# Fitting a nanobody to NIS1: worked problems in interface chemistry

The target is NIS1, a protein secreted by fungi of the order Diaporthales. The binder is a nanobody, a single antibody domain that touches its target mostly through three loops, CDR1, CDR2 and CDR3. Residues are numbered sequentially along each chain shown.

Target sequence: MRASSVLTASASLFSLAHARIFGVGVPSTIKPGDTFDLIIEAQNYIQPVTDVAIAVGYSLGGAPAADGLGIFLTAFDLVDESNVPVNYNKSVTLPATAHTGAATFTASLTTLYGARYEPTLVPFSISFTIGNETSTAYVYDGL

Starting nanobody: QVQLQESGGGLVQAGGSLRLSCAASGNTLSDYAVGWYRQAPGKEREFVAAIYSNGITDYADSVKGRFTISRDNAKNTVYLQMNSLKPEDTAVYYCASGARRYWGQGTQVTVSS

Structure prediction before any mutation:
Amino acid sequence: MRASSVLTASASLFSLAHARIFGVGVPSTIKPGDTFDLIIEAQNYIQPVTDVAIAVGYSLGGAPAADGLGIFLTAFDLVDESNVPVNYNKSVTLPATAHTGAATFTASLTTLYGARYEPTLVPFSISFTIGNETSTAYVYDGL
Amino acid sequence: QVQLQESGGGLVQAGGSLRLSCAASGNTLSDYAVGWYRQAPGKEREFVAAIYSNGITDYADSVKGRFTISRDNAKNTVYLQMNSLKPEDTAVYYCASGARRYWGQGTQVTVSS
Repeated sequence: MRASSVLTASASLFSLAHARIFGVGVPSTIKPGDTFDLIIEAQNYIQPVTDVAIAVGYSLGGAPAADGLGIFLTAFDLVDESNVPVNYNKSVTLPATAHTGAATFTASLTTLYGARYEPTLVPFSISFTIGNETSTAYVYDGL
Repeated sequence: QVQLQESGGGLVQAGGSLRLSCAASGNTLSDYAVGWYRQAPGKEREFVAAIYSNGITDYADSVKGRFTISRDNAKNTVYLQMNSLKPEDTAVYYCASGARRYWGQGTQVTVSS
């Protein structure tokens, strides 16, 4: 007699769980040419959310124009990660040609909220440093 | 470092109004998302309202139509206007930023019937 691992039969109950992206994080310092983890923070939410995509970029100095990402880095399809209340990572590479100094990491999350699937652009903006080594310490924006 | 300071809490009768303030030092709030949270006795802290850097706002269903979040960039301050208050709104209200890495000390709101 063996206890079944069908505790995951309740996974269909967990598939009814809802989650929303509340924040993003990057290393406080990133070396040009390095690949780093973009941390995406997701937590329980009472309504369903469809996270469609996140596009990320950076600018030297302060934040770019209000609707801009600065220098484009990459984008990710997020549909398959939606509504899971577990933080996850996406790999991003800072170009080897990036100039050192104070910088701003930008993200634009395209998400559909609630039963009406209302498309919303959620911005994130994080001051960081382009420097000689990629840090283990992280900085965040979000709720 | 980022420091957040709430003010404006107090005792108010049901149906009344209060305006909470969250003043920041050490960052420019208009560049970041800012959230209001609340915690009633014996309950977990819950989301109330948010304002993003682009001015988009979001609200918990329980406060939609009664609460309004806004920002004054010149004062580096975020406000929560609370109208039509109910006893169920009684809680300590906190502002937060940095994906909840920075919190104020909280301000008590008590709504009497």

The site poses a mixed chemical problem. Target residues R20 and E41 carry opposite charges, Q43, S125 and S127 are polar, and V122, P123, I126 and L143 offer greasy surface. A binder must satisfy all of these at once.

The starting design answers with all three loops. In CDR1, binder Y32 packs on target S125 and D141 and hydrogen-bonds to S127. In CDR2, Y52 hydrogen-bonds to R20 and packs on V122, P123 and L143, while D58 forms a salt bridge with R20. In CDR3, R100 hydrogen-bonds to Q43 and to the backbone of L143, and R101 forms a salt bridge with E41.

Structures and outcomes alike are computed here; no binding has been measured.

## N54→Y with D58→E

Problem: Both substitutions are in CDR2. N54 hydrogen-bonds to the backbone of target L121 and packs on P123; D58 pairs with R20. What happens when the first becomes a large aromatic and the second a longer acid?

Solution: The mutant is expected to be a stronger binder than the starting design and becomes the best design so far. Y54 gives up both old contacts and packs on target A66, while E58 keeps the salt bridge with R20. Elsewhere, binder Y32 now packs on I126 and I56 on P123. Glutamate preserves the needed negative charge, but the gain can't be assigned to either substitution.

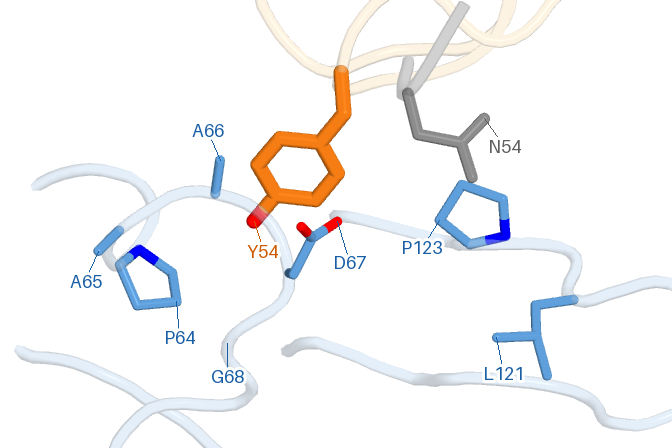
Close-up of N54→Y, with the old side chain in gray, the new one in orange and target residues, including A66, L121 and P123, in blue. Only one of the repeated predictions is pictured each time, with dashes for its possible hydrogen bonds; only those that persist from model to model count as bonds in the text.

## S53→T

Problem: S53, in CDR2, only grazes target P123. Does one extra methyl group help?

Solution: Predicted affinity decreases, so S53 stays. T53 packs on both P123 and S125, which is more contact than serine made. The contacts therefore don't explain the loss.

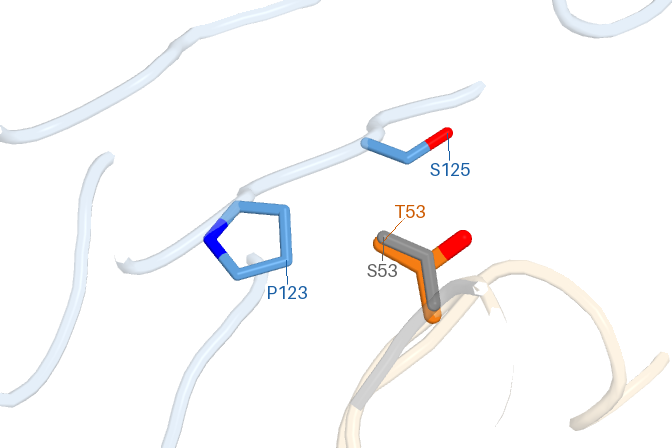
Close-up of S53→T beside target residues P123 and S125.

## Y52→W with Y54→D

Problem: In CDR2, Y52 combines a hydrogen bond to R20 with packing on V122, P123 and L143, and Y54 packs on A66. Can tryptophan and aspartate take over?

Solution: The mutant scores far below the best design so far and is dropped. Its predicted complex is too uncertain for any new contacts to be read. Tryptophan keeps an aromatic ring but lacks tyrosine's hydroxyl, which may matter beside R20; the simultaneous change at 54 leaves that unproven.

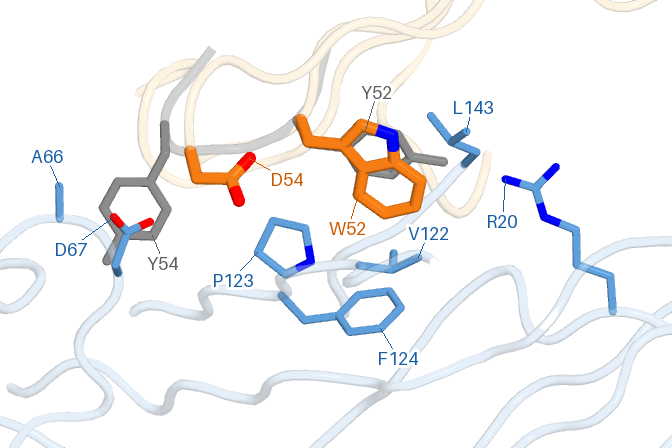
Close-up of Y52→W and Y54→D, laid onto the earlier design's pose, near target residues R20, A66, P123 and L143.

## Y52→S with R100→Y

Problem: Here Y52 becomes a small polar residue, while R100 in CDR3, which hydrogen-bonds to Q43 and the L143 backbone and packs on L143, becomes an aromatic. Does the interface hold?

Solution: This mutant ranks much lower, and the best design so far stands. No reliable placement of the mutant emerges. Serine has a hydroxyl but no ring to cover the greasy patch, and tyrosine lacks arginine's charge. Either loss could contribute; the pair doesn't separate them.

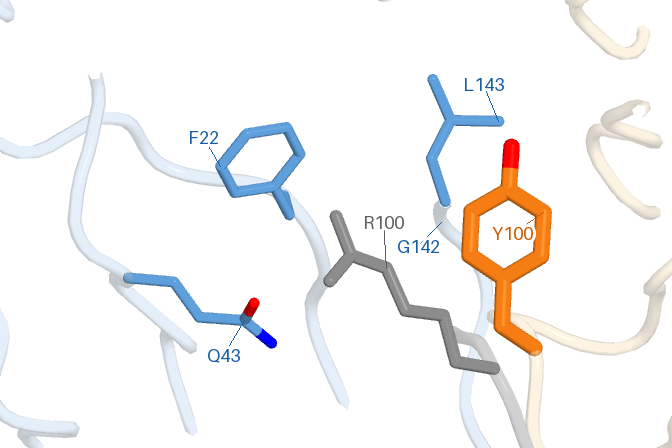
Close-up of R100→Y, laid onto the earlier design's pose, near target residues Q43 and L143.

## A50→F with E58→D

Problem: A50, in CDR2, packs on target L143, and E58 holds the salt bridge with R20. What follows from a bulky ring at 50 and a shorter acid at 58?

Solution: The mutant is predicted to bind far more weakly and isn't kept. The model gives no dependable interface to inspect. Aspartate at 58 paired with R20 in the starting design, so the bulk of phenylalanine is the likelier suspect, though this mutant alone can't settle it.

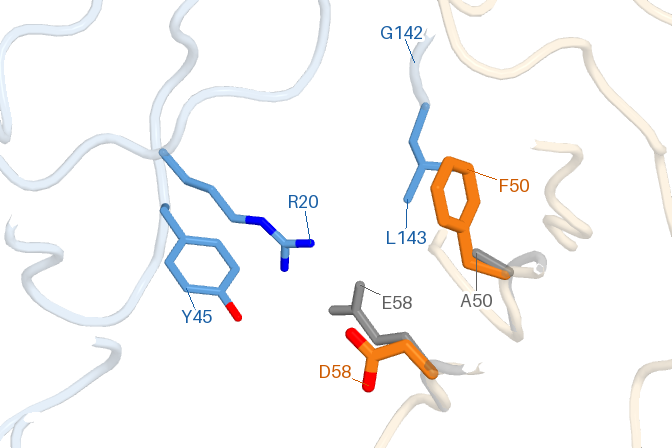
Close-up of A50→F and E58→D, laid onto the earlier design's pose, near target residues R20 and L143.

## T28→D with D31→L

Problem: Both positions lie in CDR1. T28 has no steady contact with the target, and D31 makes only marginal contact with A63, S125 and D141. What do an acid at 28 and a greasy side chain at 31 do?

Solution: The mutant ranks higher and becomes the best design so far. L31 packs on target A63, and its backbone hydrogen-bonds to S125. D28 still has no steady contact, while binder Y54 gains a hydrogen bond to the backbone of P64. Removing a negative charge near target D141 may help, but the two substitutions weren't separated.

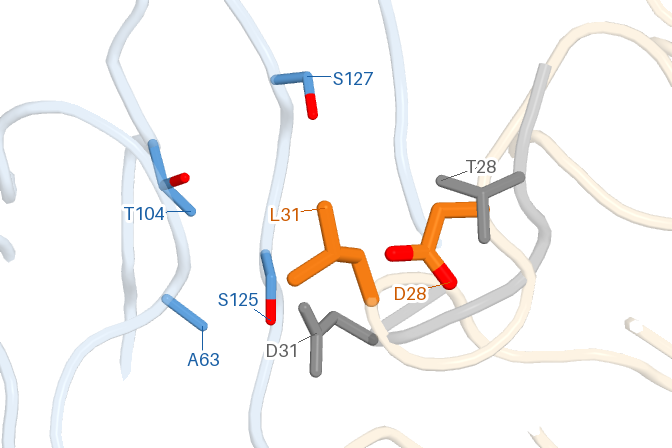
Close-up of T28→D and D31→L near target residues A63, S125 and S127.

## Y54→N

Problem: Y54 now hydrogen-bonds to the P64 backbone and packs on A65 and A66. What if this CDR2 position returns to asparagine, with E58, D28 and L31 kept?

Solution: Predicted affinity increases, and this mutant is the new best design so far. N54 trades all those contacts for packing on P123, and I56 loses its own packing there. Fewer listed contacts accompany a better result, so the contacts don't account for it. Being a single substitution, it does show asparagine favored over tyrosine in this background.

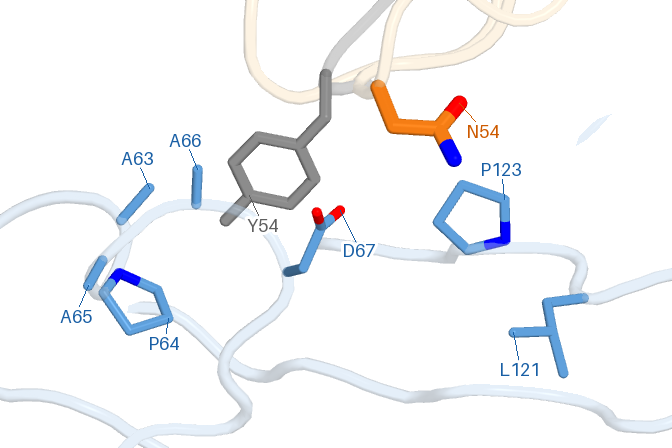
Close-up of Y54→N near target residues P64, A65, A66 and P123.

## R101→E

Problem: In CDR3, R101 forms a salt bridge with target E41 and packs on Y140. What does reversing its charge do?

Solution: The mutant is expected to be a far weaker binder, so R101 is retained. The predicted complex loses its definition, leaving no contacts to compare. Glutamate would place a negative charge near the negative E41, and repulsion is a probable reason.

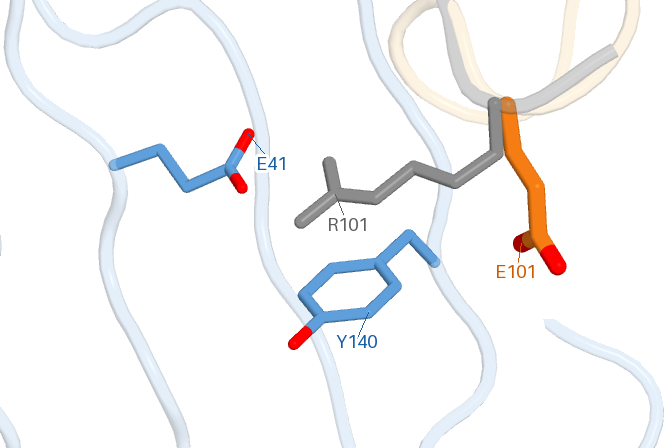
Close-up of R101→E near target residues E41 and Y140.

## N54→E with R100→V

Problem: N54 packs on P123, and R100 reaches Q43 and L143. Can an acid and a short greasy residue replace them?

Solution: The mutant scores far below the best design so far, which is unchanged. Its interface can't be read with confidence. Valine cannot make the side-chain hydrogen bonds that arginine makes, a likely cost, but the added charge at 54 may also contribute.

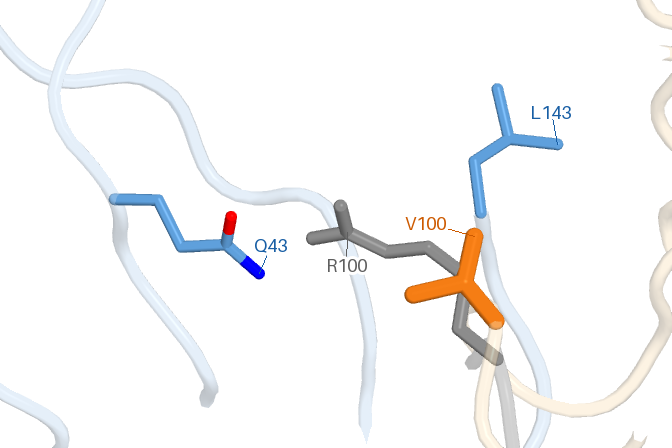
Close-up of R100→V, laid onto the earlier design's pose, near target residues Q43 and L143.

## G35→E

Problem: G35, at the end of CDR1, lies at the margin of the contact with L143. Is there room for a charged side chain?

Solution: Predicted affinity decreases sharply, and glycine stays. The modelled pose is no longer trustworthy. Glutamate adds both bulk and charge near a greasy target residue, and either could be the cause.

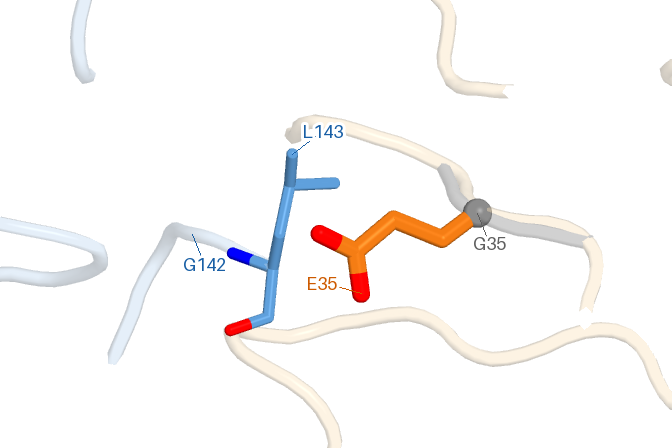
Close-up of G35→E, laid onto the earlier design's pose, near target residues G142 and L143.

## Y32→N with R101→H

Problem: Y32 in CDR1 packs on I126 and D141 and hydrogen-bonds to the S127 backbone; R101 in CDR3 bridges to E41. Do smaller polar replacements suffice?

Solution: The mutant is predicted to bind more weakly, and it isn't carried forward. N32 hydrogen-bonds to D141 and the S125 backbone but loses I126. H101 still hydrogen-bonds to E41 and packs on Y140, and binder Y102 gains a bond to the Y140 backbone. L31 loses its backbone bond to S125. Asparagine offers less greasy surface than tyrosine, one plausible reason among several.

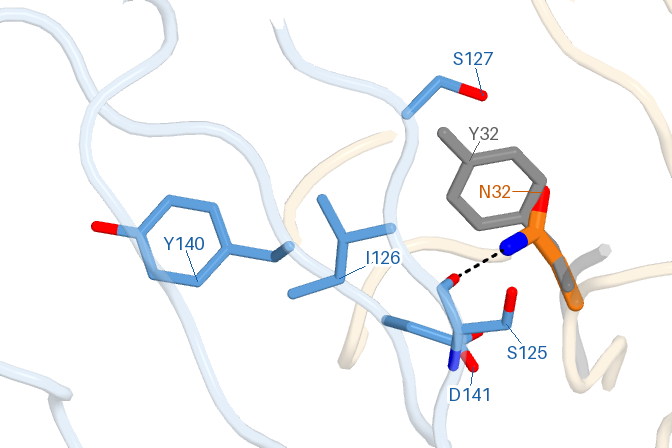
Close-up of Y32→N near target residues S125, I126, S127 and D141.

## S53→G with G98→V

Problem: S53 lies close to P123 and S125, and G98 in CDR3 sits near Y140, D141 and G142, both with only slight contact. What happens if the side chain shrinks at one and grows at the other?

Solution: The mutant ranks far lower, leaving the best design so far in place. No contacts can be assigned reliably. Valine's added bulk may crowd the site, but the glycine at 53 prevents a firm attribution.

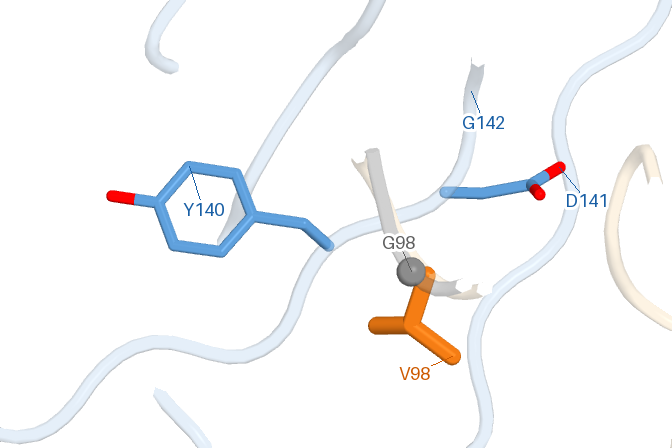
Close-up of G98→V, laid onto the earlier design's pose, near target residues Y140, D141 and G142.

## A33→Q with G98→A

Problem: A33 in CDR1 packs on G142 and L143, and its backbone hydrogen-bonds to D141. Can it become a longer polar residue while G98 gains a single methyl group?

Solution: This is expected to be a much weaker binder and is set aside. The prediction offers no clear interface. Both substitutions add size where the binder had little, so crowding is a reasonable inference, with the shares unknown.

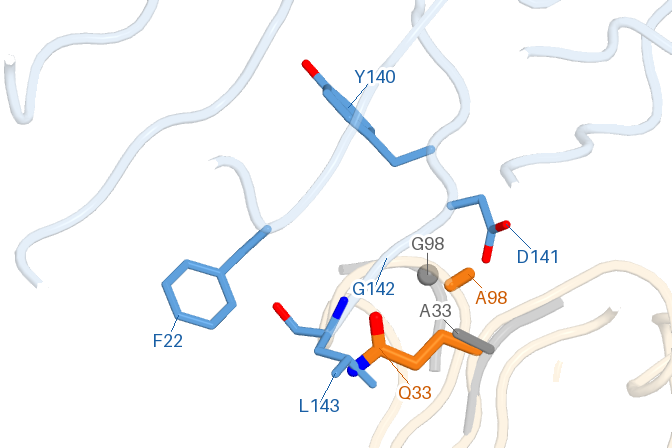
Close-up of A33→Q and G98→A, laid onto the earlier design's pose, near target residues D141, G142 and L143.

## Y52→L with R100→H

Problem: Would a greasy residue at 52 and a smaller ring at 100 preserve the contacts with R20, Q43 and L143?

Solution: The mutant scores far below the best design so far, so both original residues remain. Its contacts can't be resolved. Leucine is greasy but cannot hydrogen-bond to R20 through its side chain, a possible cause that the change at 100 obscures.

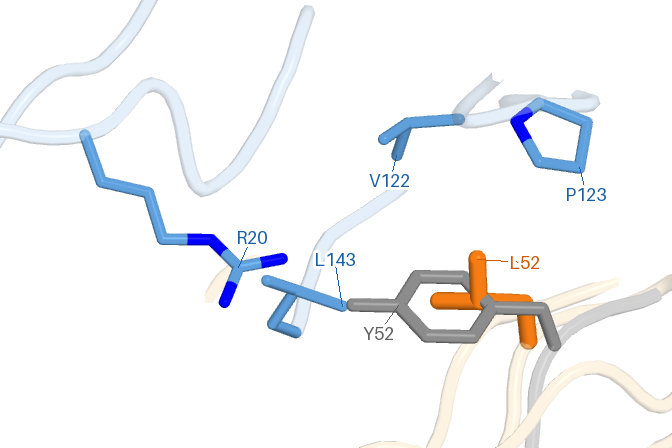
Close-up of Y52→L near target residues R20, V122, P123 and L143.

## L31→P with Y32→L

Problem: In CDR1, L31 packs on A63 and S125 and makes a backbone hydrogen bond to S125; its neighbor Y32 touches I126, S127 and D141. Can proline and leucine do these jobs?

Solution: Predicted affinity decreases by a large margin, and the mutant is rejected. P31 retains only faint contact with S125 and D141. L32 packs on D141 but loses I126 and the bond to the S127 backbone, as expected for a side chain without a polar group. N54 gains a bond to the L121 backbone, which doesn't rescue the result.

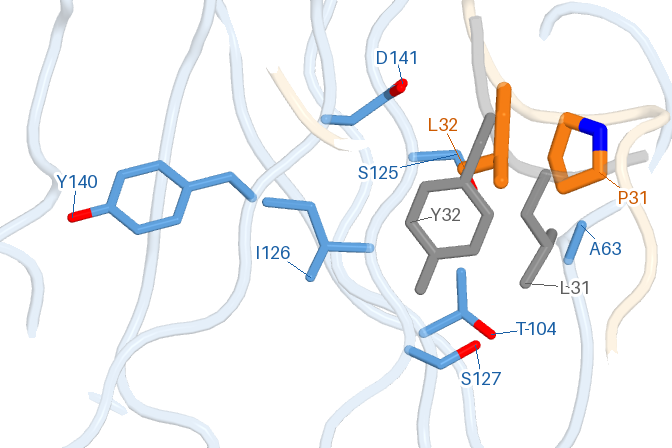
Close-up of L31→P and Y32→L near target residues A63, S125, I126, S127 and D141.

## V34→T with G35→K

Problem: V34 and G35, in CDR1, both sit at the fringe of L143. What do a more polar residue and a long positive one do here?

Solution: The mutant is predicted to bind far more weakly and is not adopted. Its modelled interface is unreliable. Lysine brings length and charge to a position that held no side chain, a likely burden, though threonine's part is unknown.

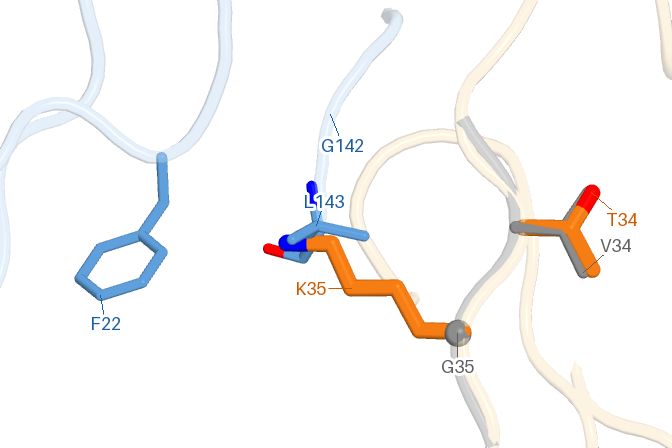
Close-up of V34→T and G35→K, laid onto the earlier design's pose, near target residues G142 and L143.

## The resulting design

The overall best is the mutant reached at Y54→N. It differs from the start by T28→D, D31→L and D58→E, with N54 back to its original identity. It ranks far higher than the starting design, and its predicted interface is confident.

Final nanobody: QVQLQESGGGLVQAGGSLRLSCAASGNDLSLYAVGWYRQAPGKEREFVAAIYSNGITEYADSVKGRFTISRDNAKNTVYLQMNSLKPEDTAVYYCASGARRYWGQGTQVTVSS

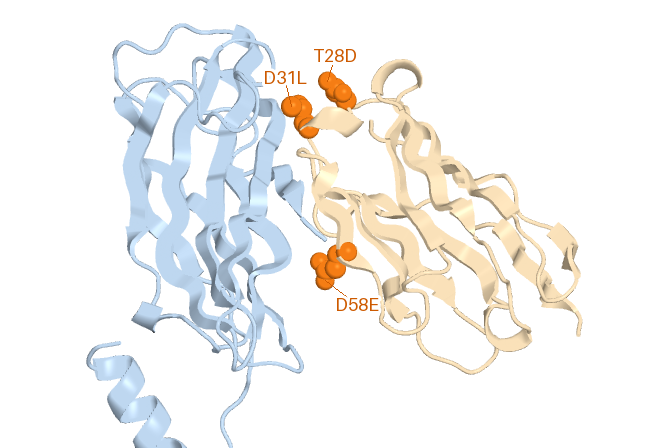
The whole final complex, with the target in pale blue, the binder in pale orange and the side chains that differ from the start as orange spheres.

## What this target wants from a binder

The predictions favor matching charge first. Binder R101 faces target E41, and reversing its charge alone is predicted to be very costly. An acid at 58 suits target R20; both aspartate and glutamate can form that salt bridge, and glutamate is in the best design.

They also favor tyrosine at 52, which joins a ring to a hydroxyl. Tryptophan, serine and leucine each lack part of that combination, and all fare far worse, though always beside another change. R100 likewise outranks tyrosine, valine and histidine, again only in paired tests. Y32 seems to suit its mixed surroundings better than asparagine or leucine, with the same caution.

At 31, leucine is favored over the original aspartate, though it arrived with D28, whose own role is unclear. At 54, asparagine beats tyrosine in a direct comparison, while acids there appear only in poor pairs. At 53, serine beats threonine for reasons the contacts don't show.

Finally, keep side chains small where the binder sits close to the target's D141 to L143 stretch. Glutamate at 35 is predicted to be very harmful on its own. Larger residues at 33, 50 and 98 also accompany large losses, but only in combination, so avoiding them is a sensible caution rather than a settled rule.